# An antibody Fv against an anti-sigma factor antagonist

The starting design is an antibody Fv, a paired VH and VL, set against the helices and neighbouring loops of an anti-sigma factor antagonist from Paenibacillaceae.

Target sequence: MFTYRLELIGQQITVYCEGDIDIDAGDTFEEQLEPELSEASNIILNLGAVQFVDSSGIGLLIKLVQDLQEQERQVWIEQTQPEVMEVFQLLQLDEILGKDTFR

Starting design: VH: EVQLVQSGAEVKKPGSSVKVSCKASGGSDRLSFVSWVRQAPGQGLEWMGVILPITGKANYAQKFQGRVTITADESTSTAYMELSSLRSEDTAVYYCARENLIYPDEFSWGQGTLVTVSS VL: NFMLTQPHSVSESPGKTVTISCTRSSGSIRSYPIQWYQQRPGSAPTTVIYENTKRPSGVPDRFSGSIDSSSNSASLTISGLKTEDEADYYCQSTENFLFQYVFGGGTKLTVL

The predicted pose of the binder on its target:
């Protein structure tokens, strides 16, 4: 099950993601998380407590990041666990989202 | 729905190569990816490989590694599959299938391309 | 490295309901989404279920998909069978994250 909490500091929101980002996370992403990010200029997606992503979860992440980038917001992904990072590297997600996105 | 149009049927001799094209009409294909699947007569579907056109990265089924090359031309929205060292057991209908990484309901199949390998 | 096992054939009468199983040999059926394809004779496959339970636009609601963790399987259920439903049906999952598809062996549905 995917959950998150937000930390707001000035113009920055950090999203502390937890659990699995998979097909079941779609409603949480679209109906809860995305509306809560509408006013932030800088978004950090902290994946430190995310243990698993599947193909649906990757699509959710890409859509979120790209929608925010199209709105000219700064987005970073941090603390990706090694097993999840292997998936991101297999897909060359840094080329899809921009190499500076991962820090 | 994206429409996929494949190149026409081919008759090939053993030991030769075939290159099948798959052109997508309309829509954005920024995050699309194209799989190639074949079906021998009377048999099931067999996945051959996939390409993500925006990165140019391809991944192949182990059975076809070394014989298959999948490429894409994003400017023409066309994917290609080339199978070399053809044998009679490569006689099959070859399909492309296209899906989108962020719009999972955007899934379509090409019409199929019959490749016949005979001596 | 897993297999998806389907029955070779199923049959049922018009108006009745049929269920086609798709059992995963190793790893969880929940690990990756299941798709279902319909292939009528001489035609390309078409998608009837994606992401375990969802129907593409134009697919009748008498087609439904489900997964069952206890049997480690997916199912395609077709209610109100029509003669036009006579086709081969394939389940599909992914062996690794996105792109190494695994197809079931296919099930021939006969509507008698």
């Amino acid at each position: 099950m995917f959950t998150y909490r937000l930390e707001l500091i000035g113009q920055q929101i950090t999203v502390y993601c937890e659990g699995d980002i998979d097909i079941d996370a779609g409603d949480t992403f679209e109906e809860q998380l995305e509306p809560e990010l509408s006013e932030a200029s800088n978004i950090i997606l902290n994946l430190g407590a995310v243990q698993f992503v599947d193909s649906s979860g990757i699509g959710l992440l890409i859509k979120l990041v790209q929608d925010l980038q199209e709105q000219e917001r700064q987005v970073w992904i941090e603390q990706t666990q090694p097993e999840v990072m292997e998936v991101f590297q297999l897909l060359q997600l840094d080329e899809i989202l921009g190499k500076d996105t991962f820090r | 729905e994206v429409q996929l149009v494949q190149s026409g049927a081919e008759v090939k001799k053993p030991g030769s190569s075939v290159k099948v094209s798959c052109k997508a009409s309309g829509g954005s294909d920024r995050l699309s990816f194209v799989s190639w699947v074949r079906q021998a007569p009377g048999q099931g579907l067999e996945w051959m490989g996939v390409i993500l056109p925006i990165t140019g990265k391809a991944n192949y089924a182990q059975k076809f590694q070394g014989r298959v090359t999948i490429t894409a031309d994003e400017s023409t929205s066309t994917a290609y599959m080339e199978l070399s060292s053809l044998r009679s057991e490569d006689t099959a209908v070859y399909y492309c299938a296209r899906e989108n990484l962020i719009y999972p309901d955007e899934f379509s199949w090409g019409q199929g391309t019959l490749v016949t390998v005979s001596s | 490295n897993f297999m998806l096992t389907q029955p070779h054939s199923v049959s049922e009468s018009p108006g009745k309901t049929v269920t086609i199983s798709c059992t995963r040999s190793s790893g969880s059926i929940r690990s990756y989404p299941i798709q279902w394809y319909q292939q009528r004779p001489g035609s390309a496959p078409t998608t009837v279920i994606y992401e375990n339970t969802k129907r593409p636009s134009g697919v009748p609601d008498r087609f439904s998909g489900s997964i069952d963790s206890s049997s480690n399987s997916a199912s395609l259920t077709i209610s109100g069978l029509k003669t036009e439903d006579e086709a081969d049906y394939y389940c599909q999952s992914t062996e690794n994250f996105l792109f190494q598809y695994v197809f079931g062996g296919g099930t021939k549905l006969t509507v008698l």

Numbering runs sequentially along each chain and follows no antibody scheme. Every structure and change in binding described here is a computer prediction rather than a measurement.

VH L31, L101 and I102 gather around target I62, on a helix, while VH T55 and K57 reach target Q92 and L90. VL F97, L98 and F99 cover a hydrophobic patch at target V87 and L91. Over the target's loops, VL Y32 rests against D54, and VL P33 and E51 meet I23.

## CDR-L1 and the target's loops

The first mutant, VL S31R in CDR-L1, is predicted to bind better than the starting design. The serine only grazes target F52 and D54. Arginine is long enough to lie against F52 and form a salt bridge with target D20, which probably outweighs the loss of packing between VL Y32 and target D54. This mutant becomes the current lead.

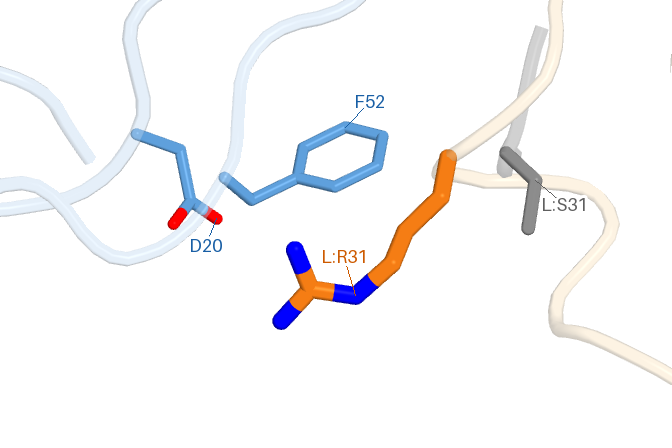
VL S31R beside target D20 and F52, with the old side chain in gray, the new one in orange and target residues in blue. These views use one predicted model apiece and draw its polar contacts as dashes; some don't hold up in repeat predictions, and the text doesn't count them.

## CDR-H3 and the helix around I62

Combining VH L31S, L101F and I102N gives a mutant that ranks far lower than the current lead. In the lead, VH I102 of CDR-H3 sits against target G59 and I62, and both leucines brush target I62 and I96. The mutant cannot be placed reliably, so its contacts are unknown. Two polar replacements and a bulky ring may suit this greasy surface poorly, but no single mutation can be blamed.

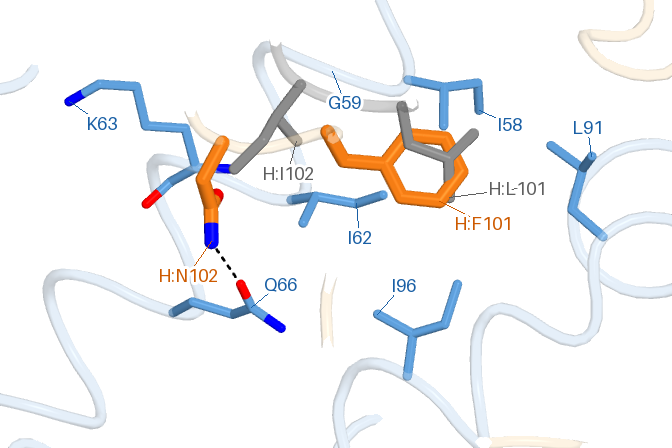
VH L101F and I102N, with target residues including G59, I62, K63 and I96.

VH R30Y and L101D together with VL P33T also score far below the current lead. All three original residues make glancing contacts: VH R30 with target Q66 and I96, VH L101 around target I62, and VL P33 with target D54 and S55. No dependable pose emerges for the mutant. Burying aspartate's charge near hydrophobic side chains is one plausible cost, though the other mutations may contribute.

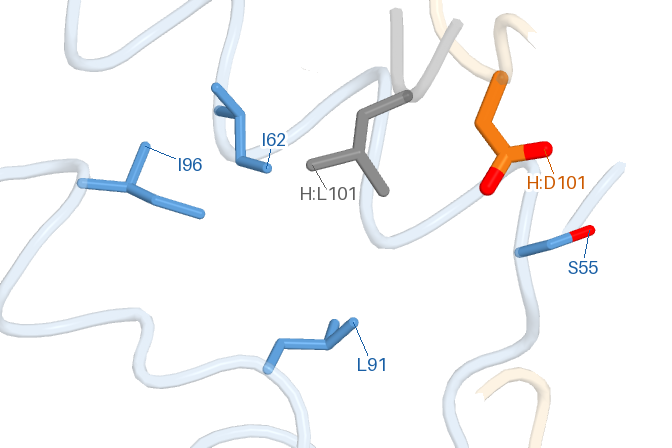
VH L101D, with the mutant laid onto the earlier design's pose, near target S55, I62, L91 and I96.

## The VL loops around D20 and V87

With VL R30H and R31L, predicted affinity is much lower. VL R30 has no lasting contact with the target, whereas VL R31 supplies the salt bridge to D20 and the packing against F52. The mutant's placement is uncertain, but leucine cannot pair with an acid, and the loop gives up two positively charged arginines.

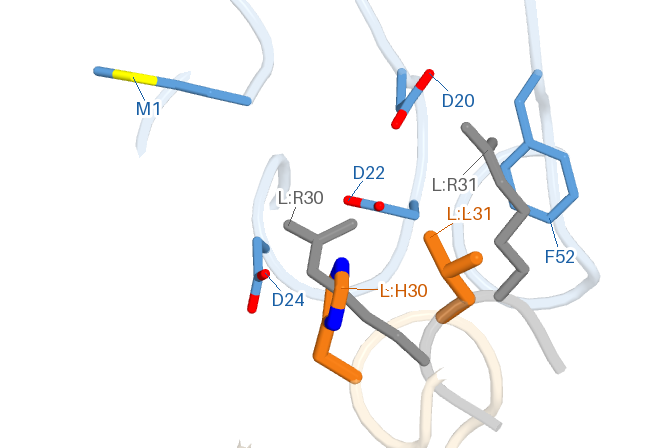
VL R30H and R31L, with target residues including D20, D22, D24 and F52.

The combination of VL R30H, R31Y and F97Y ranks lower than the current lead. Besides removing the same arginines, it adds a hydroxyl to the CDR-L3 ring that nestles among target D54, S55, I58, V87 and L91. Without a trustworthy pose, the hydroxyl's effect cannot be read. The missing salt bridge is a likely part of the cost.

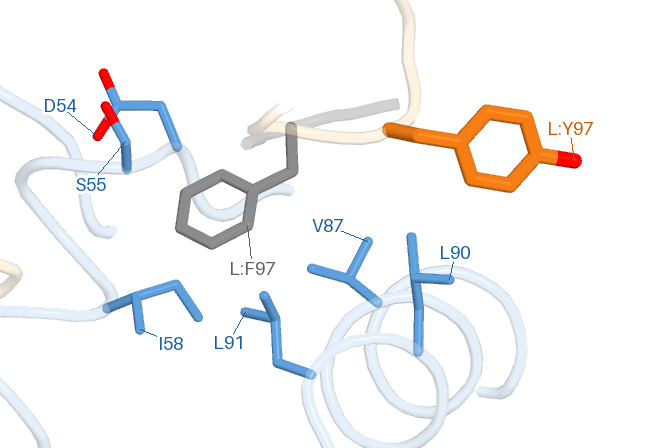
VL F97Y among target D54, S55, I58, V87, L90 and L91.

On its own, VL R31L is predicted to be harmful. Its contacts are again unresolved, but the loss now traces to one position, and a hydrophobic side chain appears to be no substitute for the arginine at target D20 and F52. The larger drop when VL R30H accompanies this mutation suggests that the histidine adds a cost in that pairing.

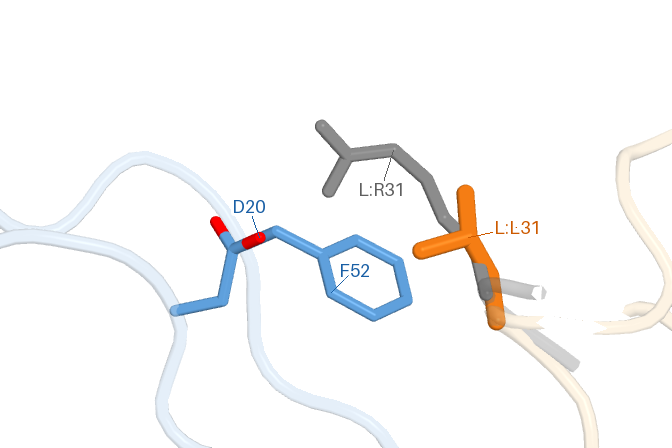
VL R31L beside target D20 and F52.

Pairing VL I34V with F97V scores above the current lead. VL position 34, in CDR-L1, makes no sustained target contact with either side chain. At VL 97, valine keeps the packing against target D54, S55, V87 and L91 and gives up I58. A large aromatic ring thus seems unnecessary here, although the contacts do not explain the gain or assign it to either mutation. Both are carried forward.

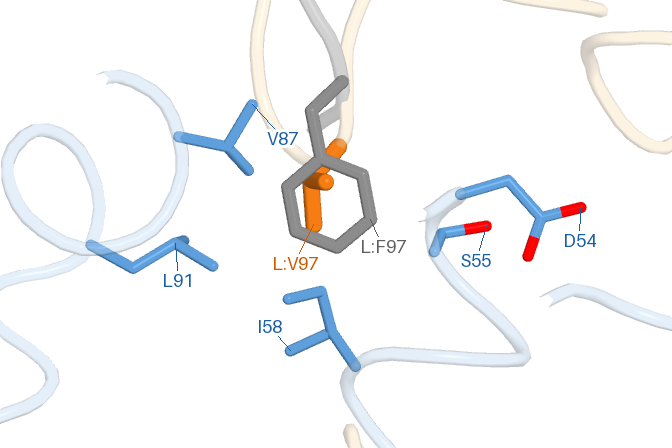
VL F97V with target D54, S55, I58, V87 and L91.

## CDR-H2 and the surface from V87 to I96

VH P53A, in CDR-H2, is predicted to bind worse. Neither proline nor alanine steadily touches the target, and the one change elsewhere, closer packing of VH L31 on target I62, does not account for the loss. Proline's rigid backbone may help hold the loop in shape, and the current lead retains it.

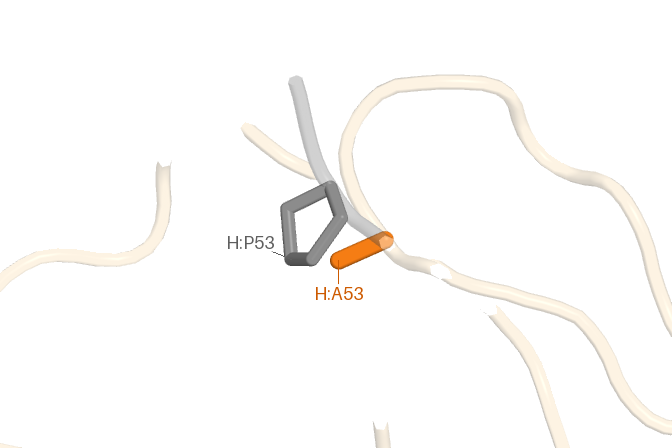
VH P53A, with no target residue close enough to be drawn.

A mutant carrying VH L31F, VH I54V and VL V97P ranks higher and becomes the current lead. Where leucine at VH 31 only skims target I62, Q66 and I96, phenylalanine packs against them. VH R30 also gains a hydrogen bond to the backbone of target I96, and VH L52 settles against that residue. VH 54 stays at the fringe of target I96, while proline at VL 97 keeps target D54 and V87 but loses S55 and L91. Fuller coverage around I96 is a plausible source of the gain, though the three mutations are not tested separately.

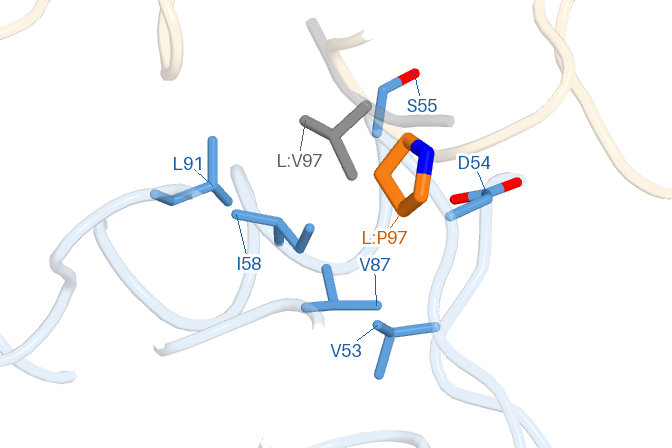
VL V97P, with target residues including D54, S55, V87 and L91.

Predicted affinity is lower for VH V54L combined with VL R31Y and P97I. The leucine now packs against target I96, and the isoleucine covers target V87, L90 and L91 where proline meets D54 and V87. Tyrosine keeps the contact with target F52 but has no salt bridge to D20, and VL P33 loses its packing on target D54. The added hydrophobic contact apparently cannot make up for the losses along the target's loops.

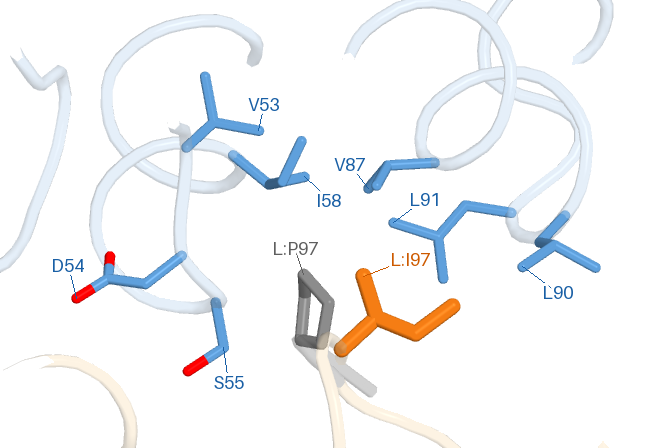
VL P97I, with target residues including D54, V87, L90 and L91.

VH K57A is predicted to be harmless, ranking about level with the current lead. Alanine rests against target Q92 as the lysine does, so the long, charged side chain seems dispensable. Nearby, VH T55 trades its hydrogen bond to target Q92 for packing on I96, and VH L52 loses its packing on target I96. The mutation is not carried forward.

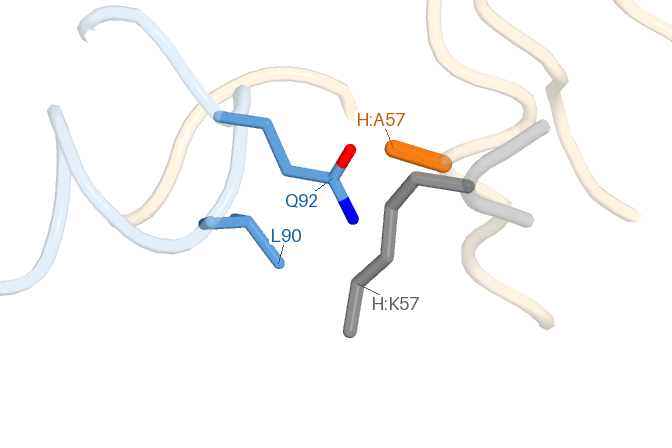
VH K57A beside target L90 and Q92.

## Loop positions away from the target

Together, VH V34I, VL S28L and VL P56L score above the current lead. They lie in CDR-H1, CDR-L1 and CDR-L2 respectively, and none holds a steady target contact before or after. The difference appears in CDR-L3, where VL L98 gains packing against target D54, I58 and V87 while VL P97 lets go of V87. An indirect shift in loop shape or binding angle could be responsible. All three mutations enter the current lead.

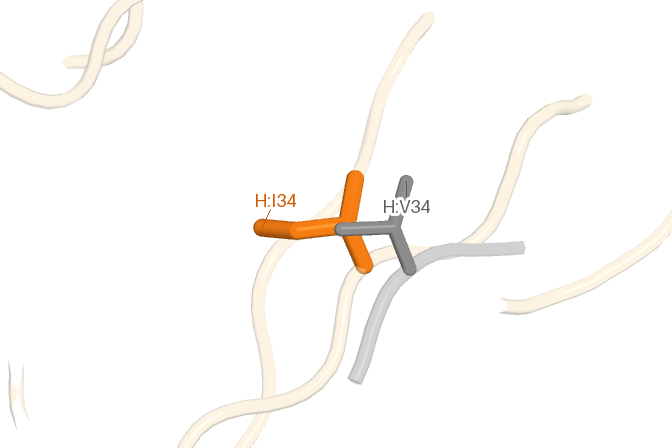
VH V34I, with no target residue near enough to be shown.

## Across the face from D20 to L91

Restoring the original serine with VL R31S ranks far lower. The salt bridge to target D20 disappears, and the short side chain only brushes target F52 and D54. VL L98 also loses its packing on target D54 and I58, which suggests that the arginine helps seat the neighbouring CDR-L3.

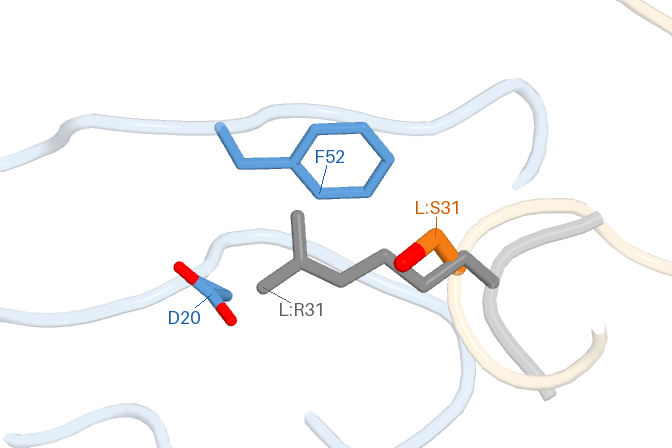
VL R31S beside target D20 and F52.

VH I102V with VL F99T and Q100N leaves predicted affinity about unchanged. The valine keeps target I62 and K63 but no longer packs on G59. Threonine gives up phenylalanine's contact with target L91, and VL 100 has no steady contact in either form. The rest of CDR-L3 rearranges: VL L98 leaves target D54 and S55 and picks up L91, VL N96 reaches target L90, and VL P97 trades target L90 for S55. These exchanges may offset one another, and the current lead stays as it is.

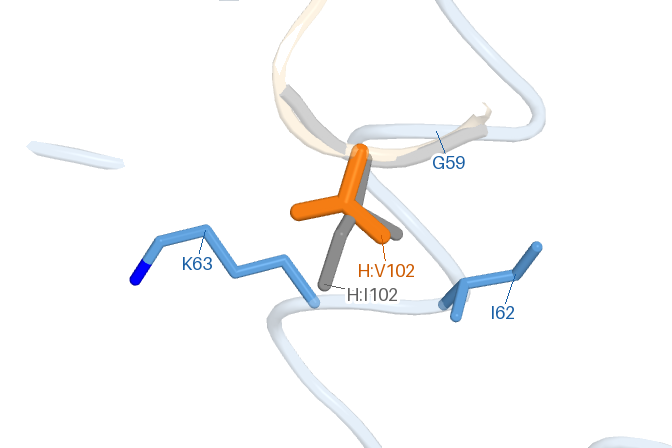
VH I102V with target G59, I62 and K63.

VL R31Y alone is predicted to bind much worse than the current lead. The ring still lies against target F52, but the salt bridge to D20 is gone, and VL L98 again loses target D54 and I58. VL P97 shifts from target L90 to V87, and VH R30 gains packing on target I96, without rescuing the mutant. Contact with F52 appears insufficient without the charge pair.

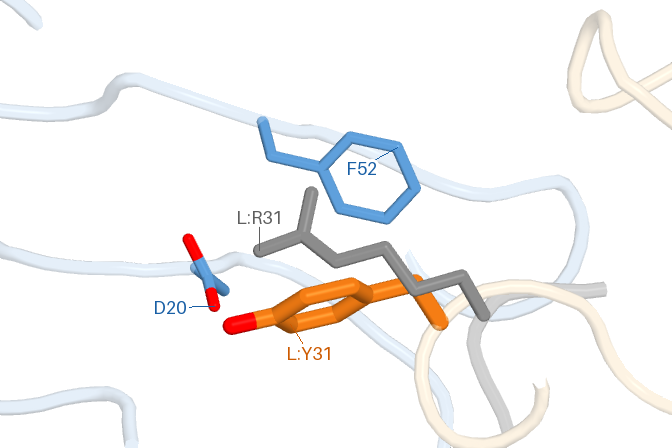
VL R31Y beside target D20 and F52.

## The whole interface

The best design carries VH L31F, V34I and I54V, with VL S28L, S31R, I34V, P56L and F97P. It ranks far higher than the starting design, and its interface is predicted with moderate confidence.

Final design: VH: EVQLVQSGAEVKKPGSSVKVSCKASGGSDRFSFISWVRQAPGQGLEWMGVILPVTGKANYAQKFQGRVTITADESTSTAYMELSSLRSEDTAVYYCARENLIYPDEFSWGQGTLVTVSS VL: NFMLTQPHSVSESPGKTVTISCTRSSGLIRRYPVQWYQQRPGSAPTTVIYENTKRLSGVPDRFSGSIDSSSNSASLTISGLKTEDEADYYCQSTENPLFQYVFGGGTKLTVL

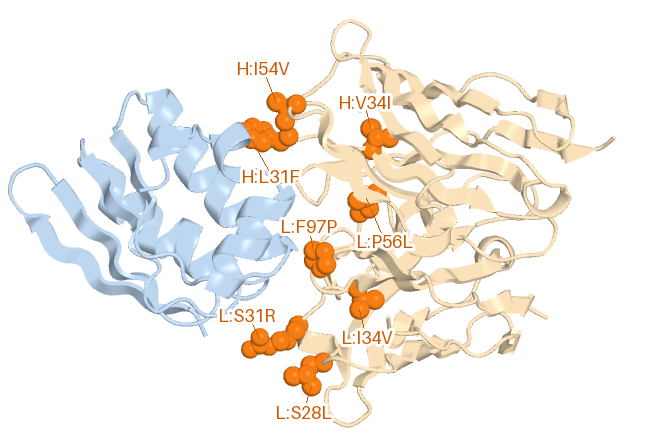
The final complex, with the target in pale blue, the binder in pale orange and side chains that differ from the start as orange spheres.

The predictions most clearly favor arginine at VL 31, pairing with target D20 while lying against F52. Serine, leucine and tyrosine each rank lower there as single mutations.

Over the helices, the favored designs offer hydrophobic cover, though this evidence comes from combined mutations. VH F31, L101 and I102 surround target I62, while VH F31 and L52 cover target I96 and VH R30 hydrogen bonds to its backbone. In CDR-L3, VL L98 spans target D54, S55, I58 and V87, with VL P97 on target L90 and VL F99 on target L91. Compact valine or proline at VL 97 features in improved designs, and VH 57, VH 102 and VL 99 tolerate alanine, valine and threonine respectively.

The predictions argue against giving up the D20 salt bridge, against replacing VH P53 with alanine and, less certainly, against putting polar or charged side chains over the hydrophobic surface around target I62.